# Recognition of the YcgL domain protein I596_163 by an antibody Fv

The antibody covered a stretch of β-strand on I596_163, a YcgL domain-containing protein from Xanthomonadales, together with an adjoining acidic patch. This surface offered exposed backbone groups, hydrophobic side chains and carboxylates. All structures and outcomes were computed rather than measured, with each change in binding reflecting how a structure prediction model rated that variant's interface.

Target: MDCFVYKSVRKNDTYIFLRDEEGFDVLPAPLAEQLGELAFVIALQLSPERKLAREDVNVVMRNLHEQGFHLQLPLPDDSFMMGPS

Starting Fv: VH: EVQLVESGGGLIQPGGSLRLSCVVSGFTISRKSVSWIRQAPGKGLEWVSVIQARPNKEYADSVKGRFTISRDSSQNTLYLQMNSLRAEDTAVYYCARPGRYFDAWGQGTLVTVSS VL: DIQMTQSPSPLSASVGDRVTITCQASQDIDKFLNWYQQKPGKAPKLLIHDAKTLQAGVPSRFSGSGSGTDFTFTISSLQPEDIATYYCQQRITLPLTFGGGTKVEIK

Computed backbone of the complex, before any changes:
């Protein structure tokens, strides 16, 4: 399944994965307002075998299938985890 | 039917400025990304700039700081403000709706930068 | 930036010949490659997206294949109206980049 990754310009380290290229209408209005400007990052082809840096690909694919988007938020303790990661 | 019509090309001296327009019909310009793509005479295609639906603007390194993309949703029009023009900016400039993959293009407008 | 290298350029062939154009990306672009046709004095026209999917209304003699870094565009039986320059273009990330083009001529 294809997805299209966008980064919020306003909110640090915050990404939206979309099922449809520029399919922003699937975003709830409060979320779209919070994200503001979105910059295209990369197109991906997802499969159960695909490794994502931060997300379980199966969770992402389910969210894309069910609602058309997946929100990736910053991890709360990225600075504490930089050693083992 | 989707149509894109460029205008504003012409002959200009190096260091000059020019504003290109692209009037769009068949879709709302604020709902899709629209790009400027150029082609120097006898040369290949070069992507120049995009304005995205959630309005983010991106530029090729060769034009960054000199060119500004913008749109006017009330007139359904895309603009490219070109400043500090150089001889290497001489090209036919196309506006194109990527849709999925640049599936609609205008006819182009010629910009010639020459002393 | 992802560099796109096309070959051959130029290419001469006879009506009815099978024509093959290759495109090589400097890094893995998955399937995210498009093929365009440009006739003299005209804007480019999208023929194939995502390596192998034909646009609506494009004749079936046009086809595309490949993934990763190596891609092929084929005209199964060259027609006179196929005289044009053909471009590949990656869309995996910005900046969008095009191949240098392959001019196809009839002998």
């Amino acid at each position: 399944m294809d997805c299209f990754v966008y980064k919020s310009v306003r909110k640090n380290d915050t990404y939206i994965f979309l099922r449809d290229e520029e399919g922003f209408d699937v975003l709830p209005a409060p979320l779209a307002e919070q994200l503001g400007e979105l910059a295209f990052v990369i197109a991906l082809q997802l499969s159960p075998e695909r490794k994502l840096a931060r997300e379980d690909v199966n969770v992402v694919m389910r969210n894309l299938h069910e609602q058309g988007f997946h929100l990736q938020l910053p991890l709360p303790d990225d600075s504490f985890m930089m050693g083992p990661s | 039917e989707v149509q894109l019509v460029e205008s504003g090309g012409g002959l200009i001296q190096p260091g000059g400025s020019l504003r290109l327009s692209c009037v769009v019909s068949g879709f709302t310009i604020s709902r899709k990304s629209v790009s400027w793509i150029r082609q120097a005479p006898g040369k290949g295609l070069e992507w120049v700039s995009v304005i995205q639906a959630r309005p983010n603007k991106e530029y090729a390194d060769s034009v960054k700081g000199r060119f500004t993309i913008s749109r006017d949703s009330s007139q359904n029009t895309l603009y490219l403000q070109m400043n500090s023009l150089r001889a290497e900016d001489t090209a036919v400039y196309y506006c194109a709706r990527p849709g999925r993959y640049f599936d609609a293009w205008g006819q182009g407008t010629l910009v010639t930068v020459s002393s | 930036d992802i560099q796109m290298t096309q070959s051959p350029s130029p290419l001469s062939a006879s009506v009815g010949d099978r024509v093959t154009i290759t495109c090589q990306a400097s890094q893995d672009i998955d399937k995210f490659l498009n093929w365009y046709q440009q006739k003299p004095g005209k804007a480019p026209k999208l023929l194939i997206h995502d390596a192998k999917t034909l646009q609506a209304g494009v004749p079936s003699r046009f086809s595309g294949s490949g993934s990763g870094t190596d891609f092929t565009f084929t005209i199964s039986s060259l027609q006179p109206e196929d005289i044009a320059t053909y471009y590949c273009q990656q869309r995996i990330t910005l900046p969008l980049t095009f191949g240098g083009g392959t001019k196809v001529e009839i002998k």

Numbering runs sequentially along each chain. Antibody residues are labelled heavy or light, and all others belong to the target.

Initially, heavy CDR-H2 lay against F24 and L38 to F40, while the light chain followed the strand from V41 to Q45. Heavy CDR-H1 met the acidic E22 and D25.

## Round 1: heavy Q52W, P55Q and E58F; light K31A

This variant came out far behind the starting design in the prediction and could not be placed reliably. Heavy Q52 had hydrogen-bonded to the F40 backbone, and light K31 had paired with D2. Losing those polar partners may have mattered more than changing heavy P55 and E58, which only grazed the target.

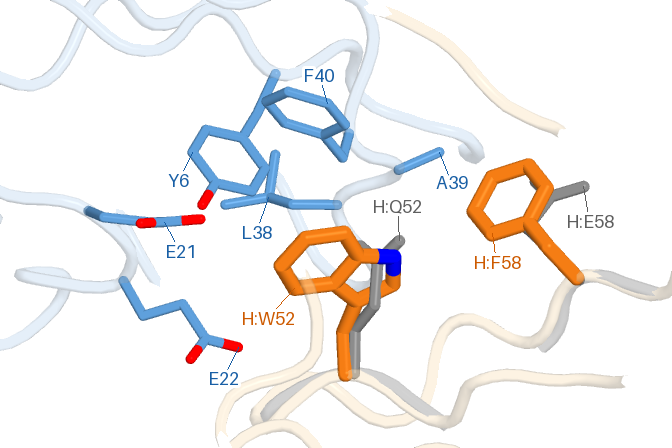
Heavy Q52W and E58F are laid onto the earlier pose near A39 and F40, with old side chains gray, new ones orange and target residues blue. Here and below, any dashes link polar atoms that lie close in one sampled model; some don't hold up in repeat predictions, and the text doesn't count them.

## Round 2: heavy K32Y, Q52E, R54F and G99P

The predicted effect was negative. Heavy F54 still rested on F24 and L38 but lacked arginine's hydrogen bonds to the A32 and G36 backbone, as well as the main-chain bond with L38. Heavy E52 preserved the bond to F40, although it brought negative charge toward an acidic surface. Either change could have contributed, while heavy Y32 and P99 were peripheral.

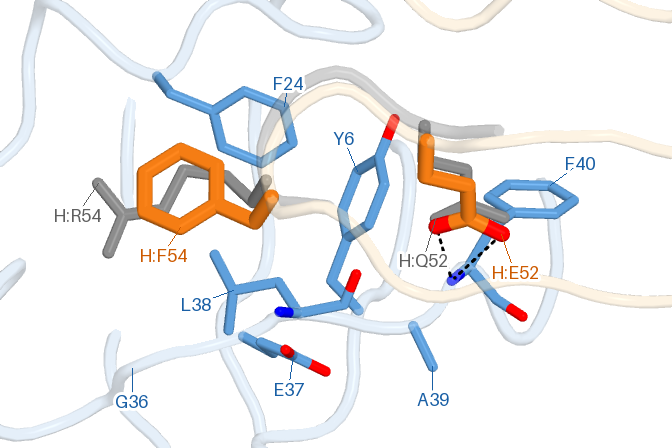
Heavy R54F and Q52E are shown beside F24, L38 and F40.

## Round 3: heavy R54W; light F32L, D50K and I92K

The design underperformed badly in silico, leaving no dependable pose. It replaced the hydrogen-bonding heavy R54, removed the light F32 ring from A43 and L44, and introduced a charge where light I92 had met the hydrophobic I42. Any relief of repulsion between light D50 and the target's D2 was apparently outweighed.

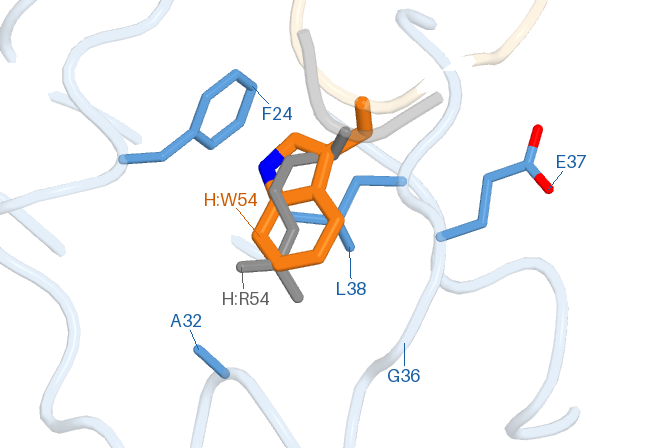
Heavy R54W appears with F24, A32 and L38.

## Round 4: heavy R54W, N56M and R100E; light D30E

A much weaker binder was expected, and its placement was uncertain. Heavy R100E reversed a charge that had paired with D2, plausibly creating repulsion. That could not be separated from disturbing heavy R54, the heavy N56 contact with A39, or the light D30 salt bridge to R50.

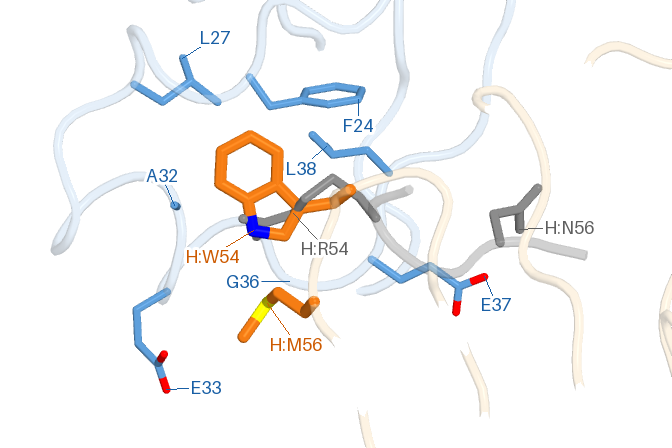
Heavy R54W and N56M are drawn near F24, E37 and L38.

## Round 5: heavy R54M; light D30S

This pair outperformed the starting design in silico and became the current lead. Heavy M54 gave up the bonds to A32 and G36 but kept the packing on F24 and L38 and the main-chain bond with L38. A flexible, nonpolar side chain seemed to suit this patch. Light S30 traded the R50 salt bridge for a hydrogen bond to Q45, and heavy N56 gained contact with L38.

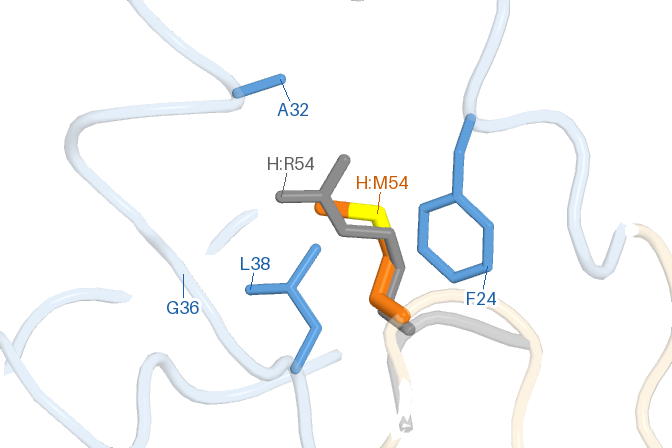
Heavy R54M is shown among F24, A32, G36 and L38.

## Round 6: heavy M54W; light I92V

The variant fell behind the current lead in the prediction. Heavy W54 touched more of the target and bonded to the G36 backbone, yet lost the main-chain bond with L38, while heavy A53 left F24. The bulky ring may have displaced the loop. The smaller light V92 also gave up packing on A43.

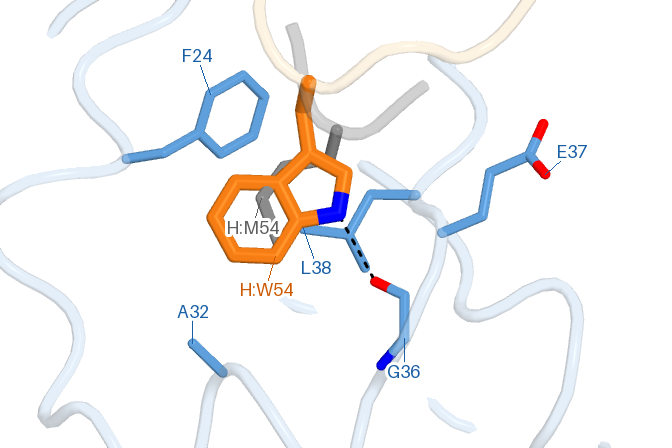
Heavy M54W is seen against F24 and G36 to L38.

## Round 7: heavy N56E, E58Q and P98I; light I92F

Here the predicted effect was strongly negative. Heavy E56 exchanged contact with L38 for V9 and placed a carboxylate near E37, a possible repulsion. Light F92 kept I42 but lost packing on A43, and heavy Q58 and I98 made little or no contact. These modest shifts did not fully explain so large a drop.

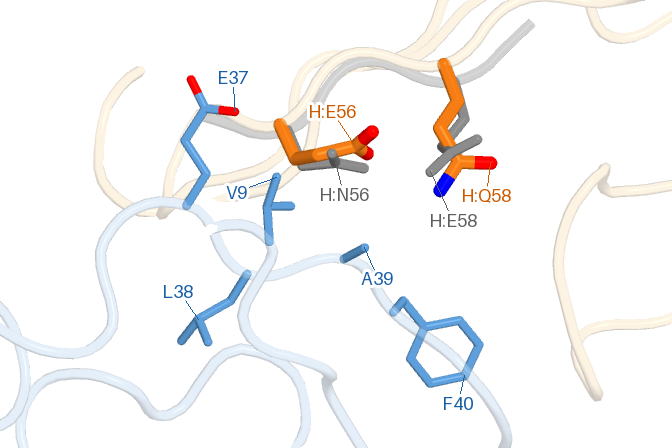
Heavy N56E and E58Q appear beside V9, E37 and A39.

## Round 8: heavy R31Y, G99K and Y101A; light I92A

This combination was expected to bind more weakly. Heavy Y31 forfeited the salt bridge to D25, and neither heavy K99 nor heavy A101 found a lasting partner. Light A92 retained its main-chain bond with A43 but no longer packed on I42 or A43, presumably because it was too short.

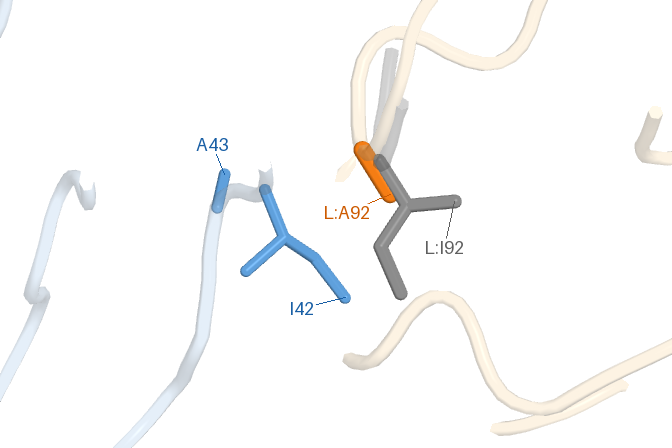
Light I92A is shown with I42 and A43.

## Round 9: heavy K32R, A53I and N56H; light L94Y

The design came out ahead in the prediction, and all four changes were carried forward. Heavy R32 turned a glancing contact with E22 into a salt bridge, and heavy I53 reached E22 as well as F24. Heavy H56 left L38 and hydrogen-bonded to E37, while light Y94 lay against F40, which leucine had only brushed. The gain may have been shared among them.

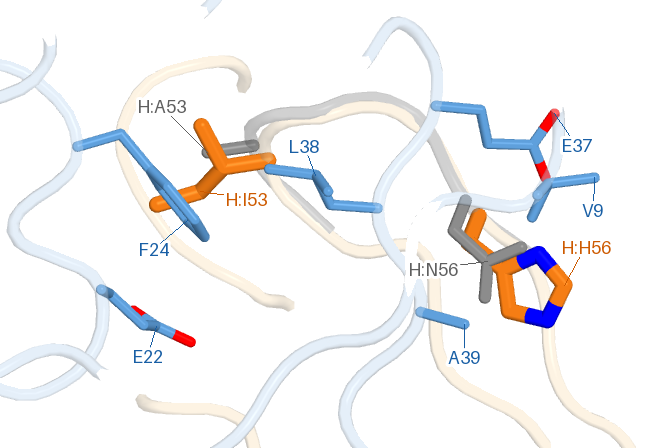
Heavy N56H and A53I are drawn with E22, F24, E37 and A39.

## Round 10: heavy R100V; light K31S, I92M and Y94V

These changes underperformed in silico. In the current lead, heavy R100 had come to pair with E21 and rest on F40; valine kept only packing on E21. Light S31 lost the D2 salt bridge, light V94 no longer reached F40, and light M92 lost packing on A43. No single loss could be blamed.

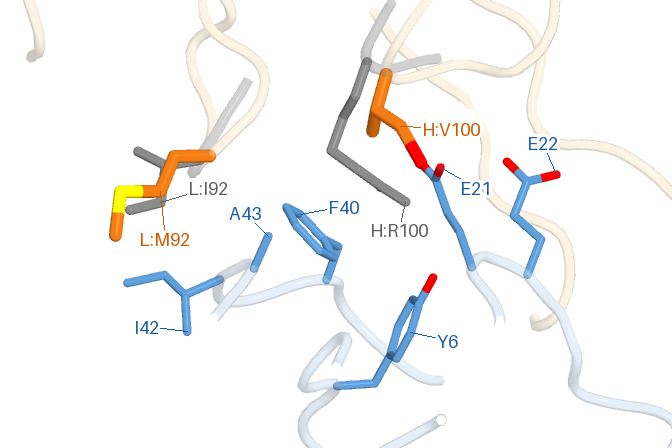
Light I92M and heavy R100V appear near E21, F40, I42 and A43.

## Round 11: heavy P55G; light I92Q

The prediction was essentially level, so the current lead stayed. Light Q92 held on to I42 and replaced packing on A43 with another hydrogen bond to its backbone. Heavy G55, like proline, only skimmed E37. Elsewhere, backbone bonds to E22 and L38 and the light S30 bond to Q45 disappeared, so gains and losses may have cancelled.

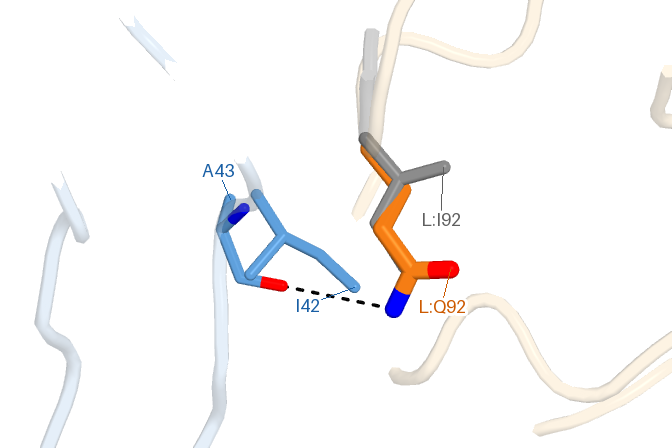
Light I92Q is seen beside I42 and A43.

## Round 12: heavy I53V, H56Y and R100G; light F32W

Expected to be a stronger binder, this variant became the current lead. Light W32 kept phenylalanine's contacts, added F4 and hydrogen-bonded to the A43 backbone, consistent with a larger ring bearing an NH donor. Heavy Y56 exchanged E37 for V9 while staying on A39, and heavy V53 still covered E22 and F24.

Heavy G100 surrendered the E21 salt bridge, but neighbouring heavy G99 gained a backbone bond to E22, perhaps through added loop flexibility. Light D50 also no longer sat close to the like-charged D2. None of the four changes was tested alone.

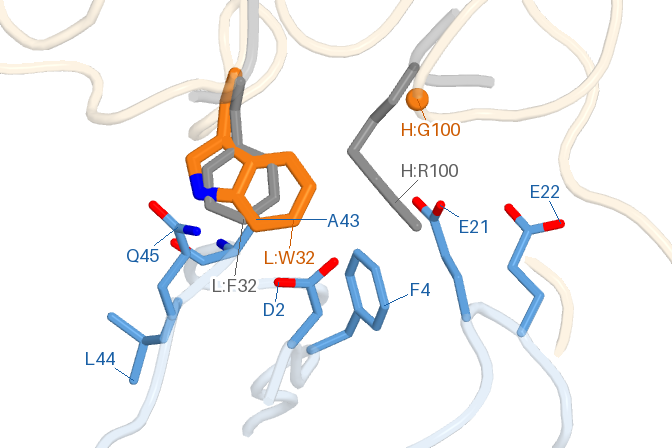
Light F32W and heavy R100G are shown with F4, E21, E22 and A43.

## Round 13: heavy R32Q, Q52I and Y56F; light S30K

The prediction put this design far behind, without a trustworthy pose. Isoleucine at heavy 52 could not reproduce glutamine's side-chain bond to the F40 backbone, a suspect shared with round 1. The other changes affected heavy Y56 on V9 and A39, light S30 at Q45, and heavy R32, which by then only brushed E22.

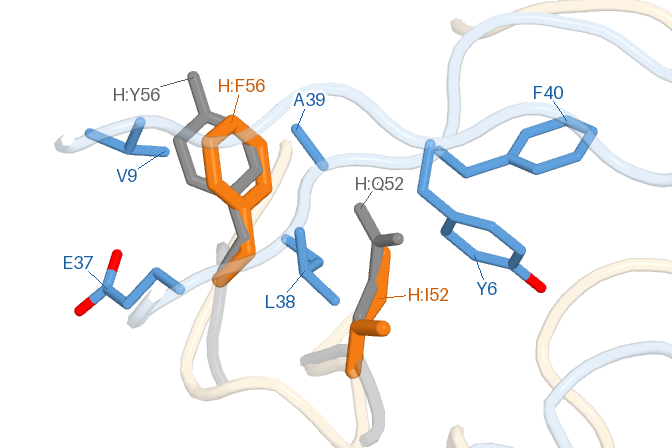
Heavy Y56F and Q52I are laid onto the earlier pose near V9, A39 and F40.

## Round 14: heavy Y56F and G100V; light S30D and T93E

Weaker binding was predicted. Heavy F56 packed much as tyrosine had, but light D30 lost the bond to Q45 and light E93 lost threonine's bond to the V41 backbone. Heavy V100 added no firm contact, and the heavy G99 bond to E22 vanished. The missing hydrogen bonds offered the likeliest explanation.

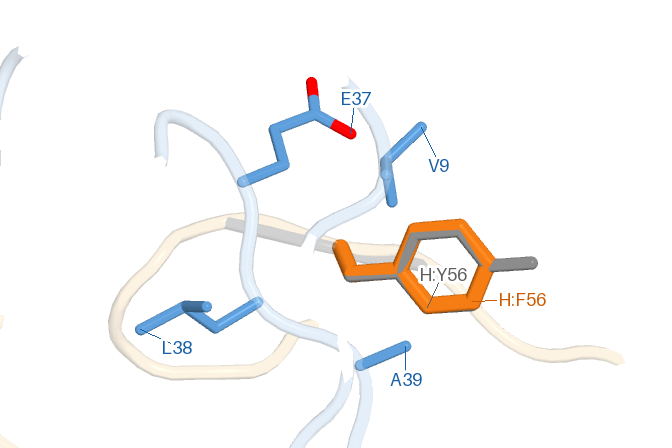
Heavy Y56F is drawn beside V9 and A39.

## Round 15: heavy S33V; light S30D

The pair underperformed the current lead in silico. Heavy V33 kept its backbone bond to E22 but lacked the hydroxyl for serine's side-chain bond, and light D30 again failed to bond with Q45. Heavy Q52 also disengaged from F40, and heavy G99 from E22, suggesting that small changes had shifted the wider interface.

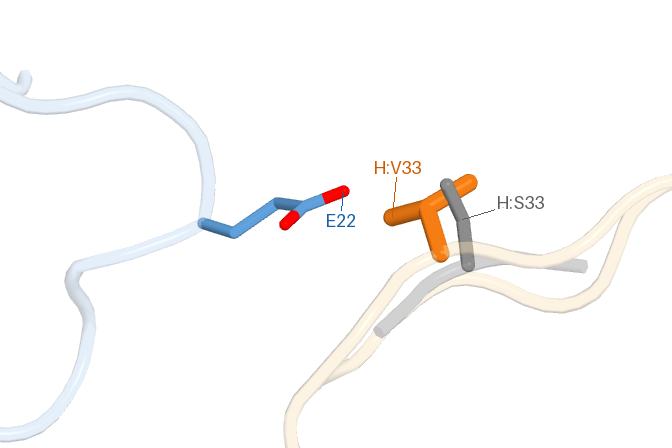
Heavy S33V is shown next to E22.

## The resulting design and what the target favors

The round 12 design was the best overall, coming out far ahead of the start with a confidently predicted interface. It carried heavy K32R, A53V, R54M, N56Y and R100G, with light D30S, F32W and L94Y.

Final Fv: VH: EVQLVESGGGLIQPGGSLRLSCVVSGFTISRRSVSWIRQAPGKGLEWVSVIQVMPYKEYADSVKGRFTISRDSSQNTLYLQMNSLRAEDTAVYYCARPGGYFDAWGQGTLVTVSS VL: DIQMTQSPSPLSASVGDRVTITCQASQDISKWLNWYQQKPGKAPKLLIHDAKTLQAGVPSRFSGSGSGTDFTFTISSLQPEDIATYYCQQRITYPLTFGGGTKVEIK

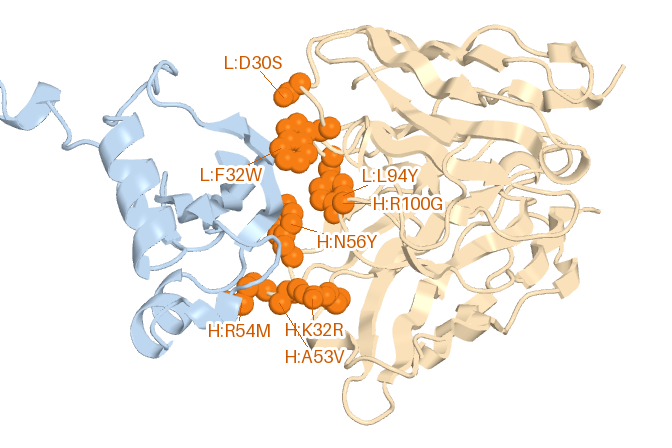
The final complex shows the target in pale blue and the Fv in pale orange, with side chains that differ from the start as orange spheres.

The predictions favor a binder that satisfies the exposed backbone from L38 to A43, using glutamine at heavy 52, threonine at light 93 and the main chain of heavy 54 and light 92. Around these bonds they favor fitted packing: methionine at heavy 54, a branched aliphatic residue at heavy 53, tryptophan at light 32, tyrosines at heavy 56 and light 94, and isoleucine or glutamine at light 92.

The preferred polar partners are serines at heavy 33 and light 30, facing E22 and Q45, and basic residues at heavy 31, light 31 and light 91, facing D25, D2 and E21. Heavy 100 can do without its charge, with glycine in the best design.

The predictions discourage aromatic bulk at heavy 54, hydrophobic replacements at heavy 33 and 52, and acids at heavy 56, light 30 and light 93. Because every change was made alongside others, these preferences remain inferences about combinations.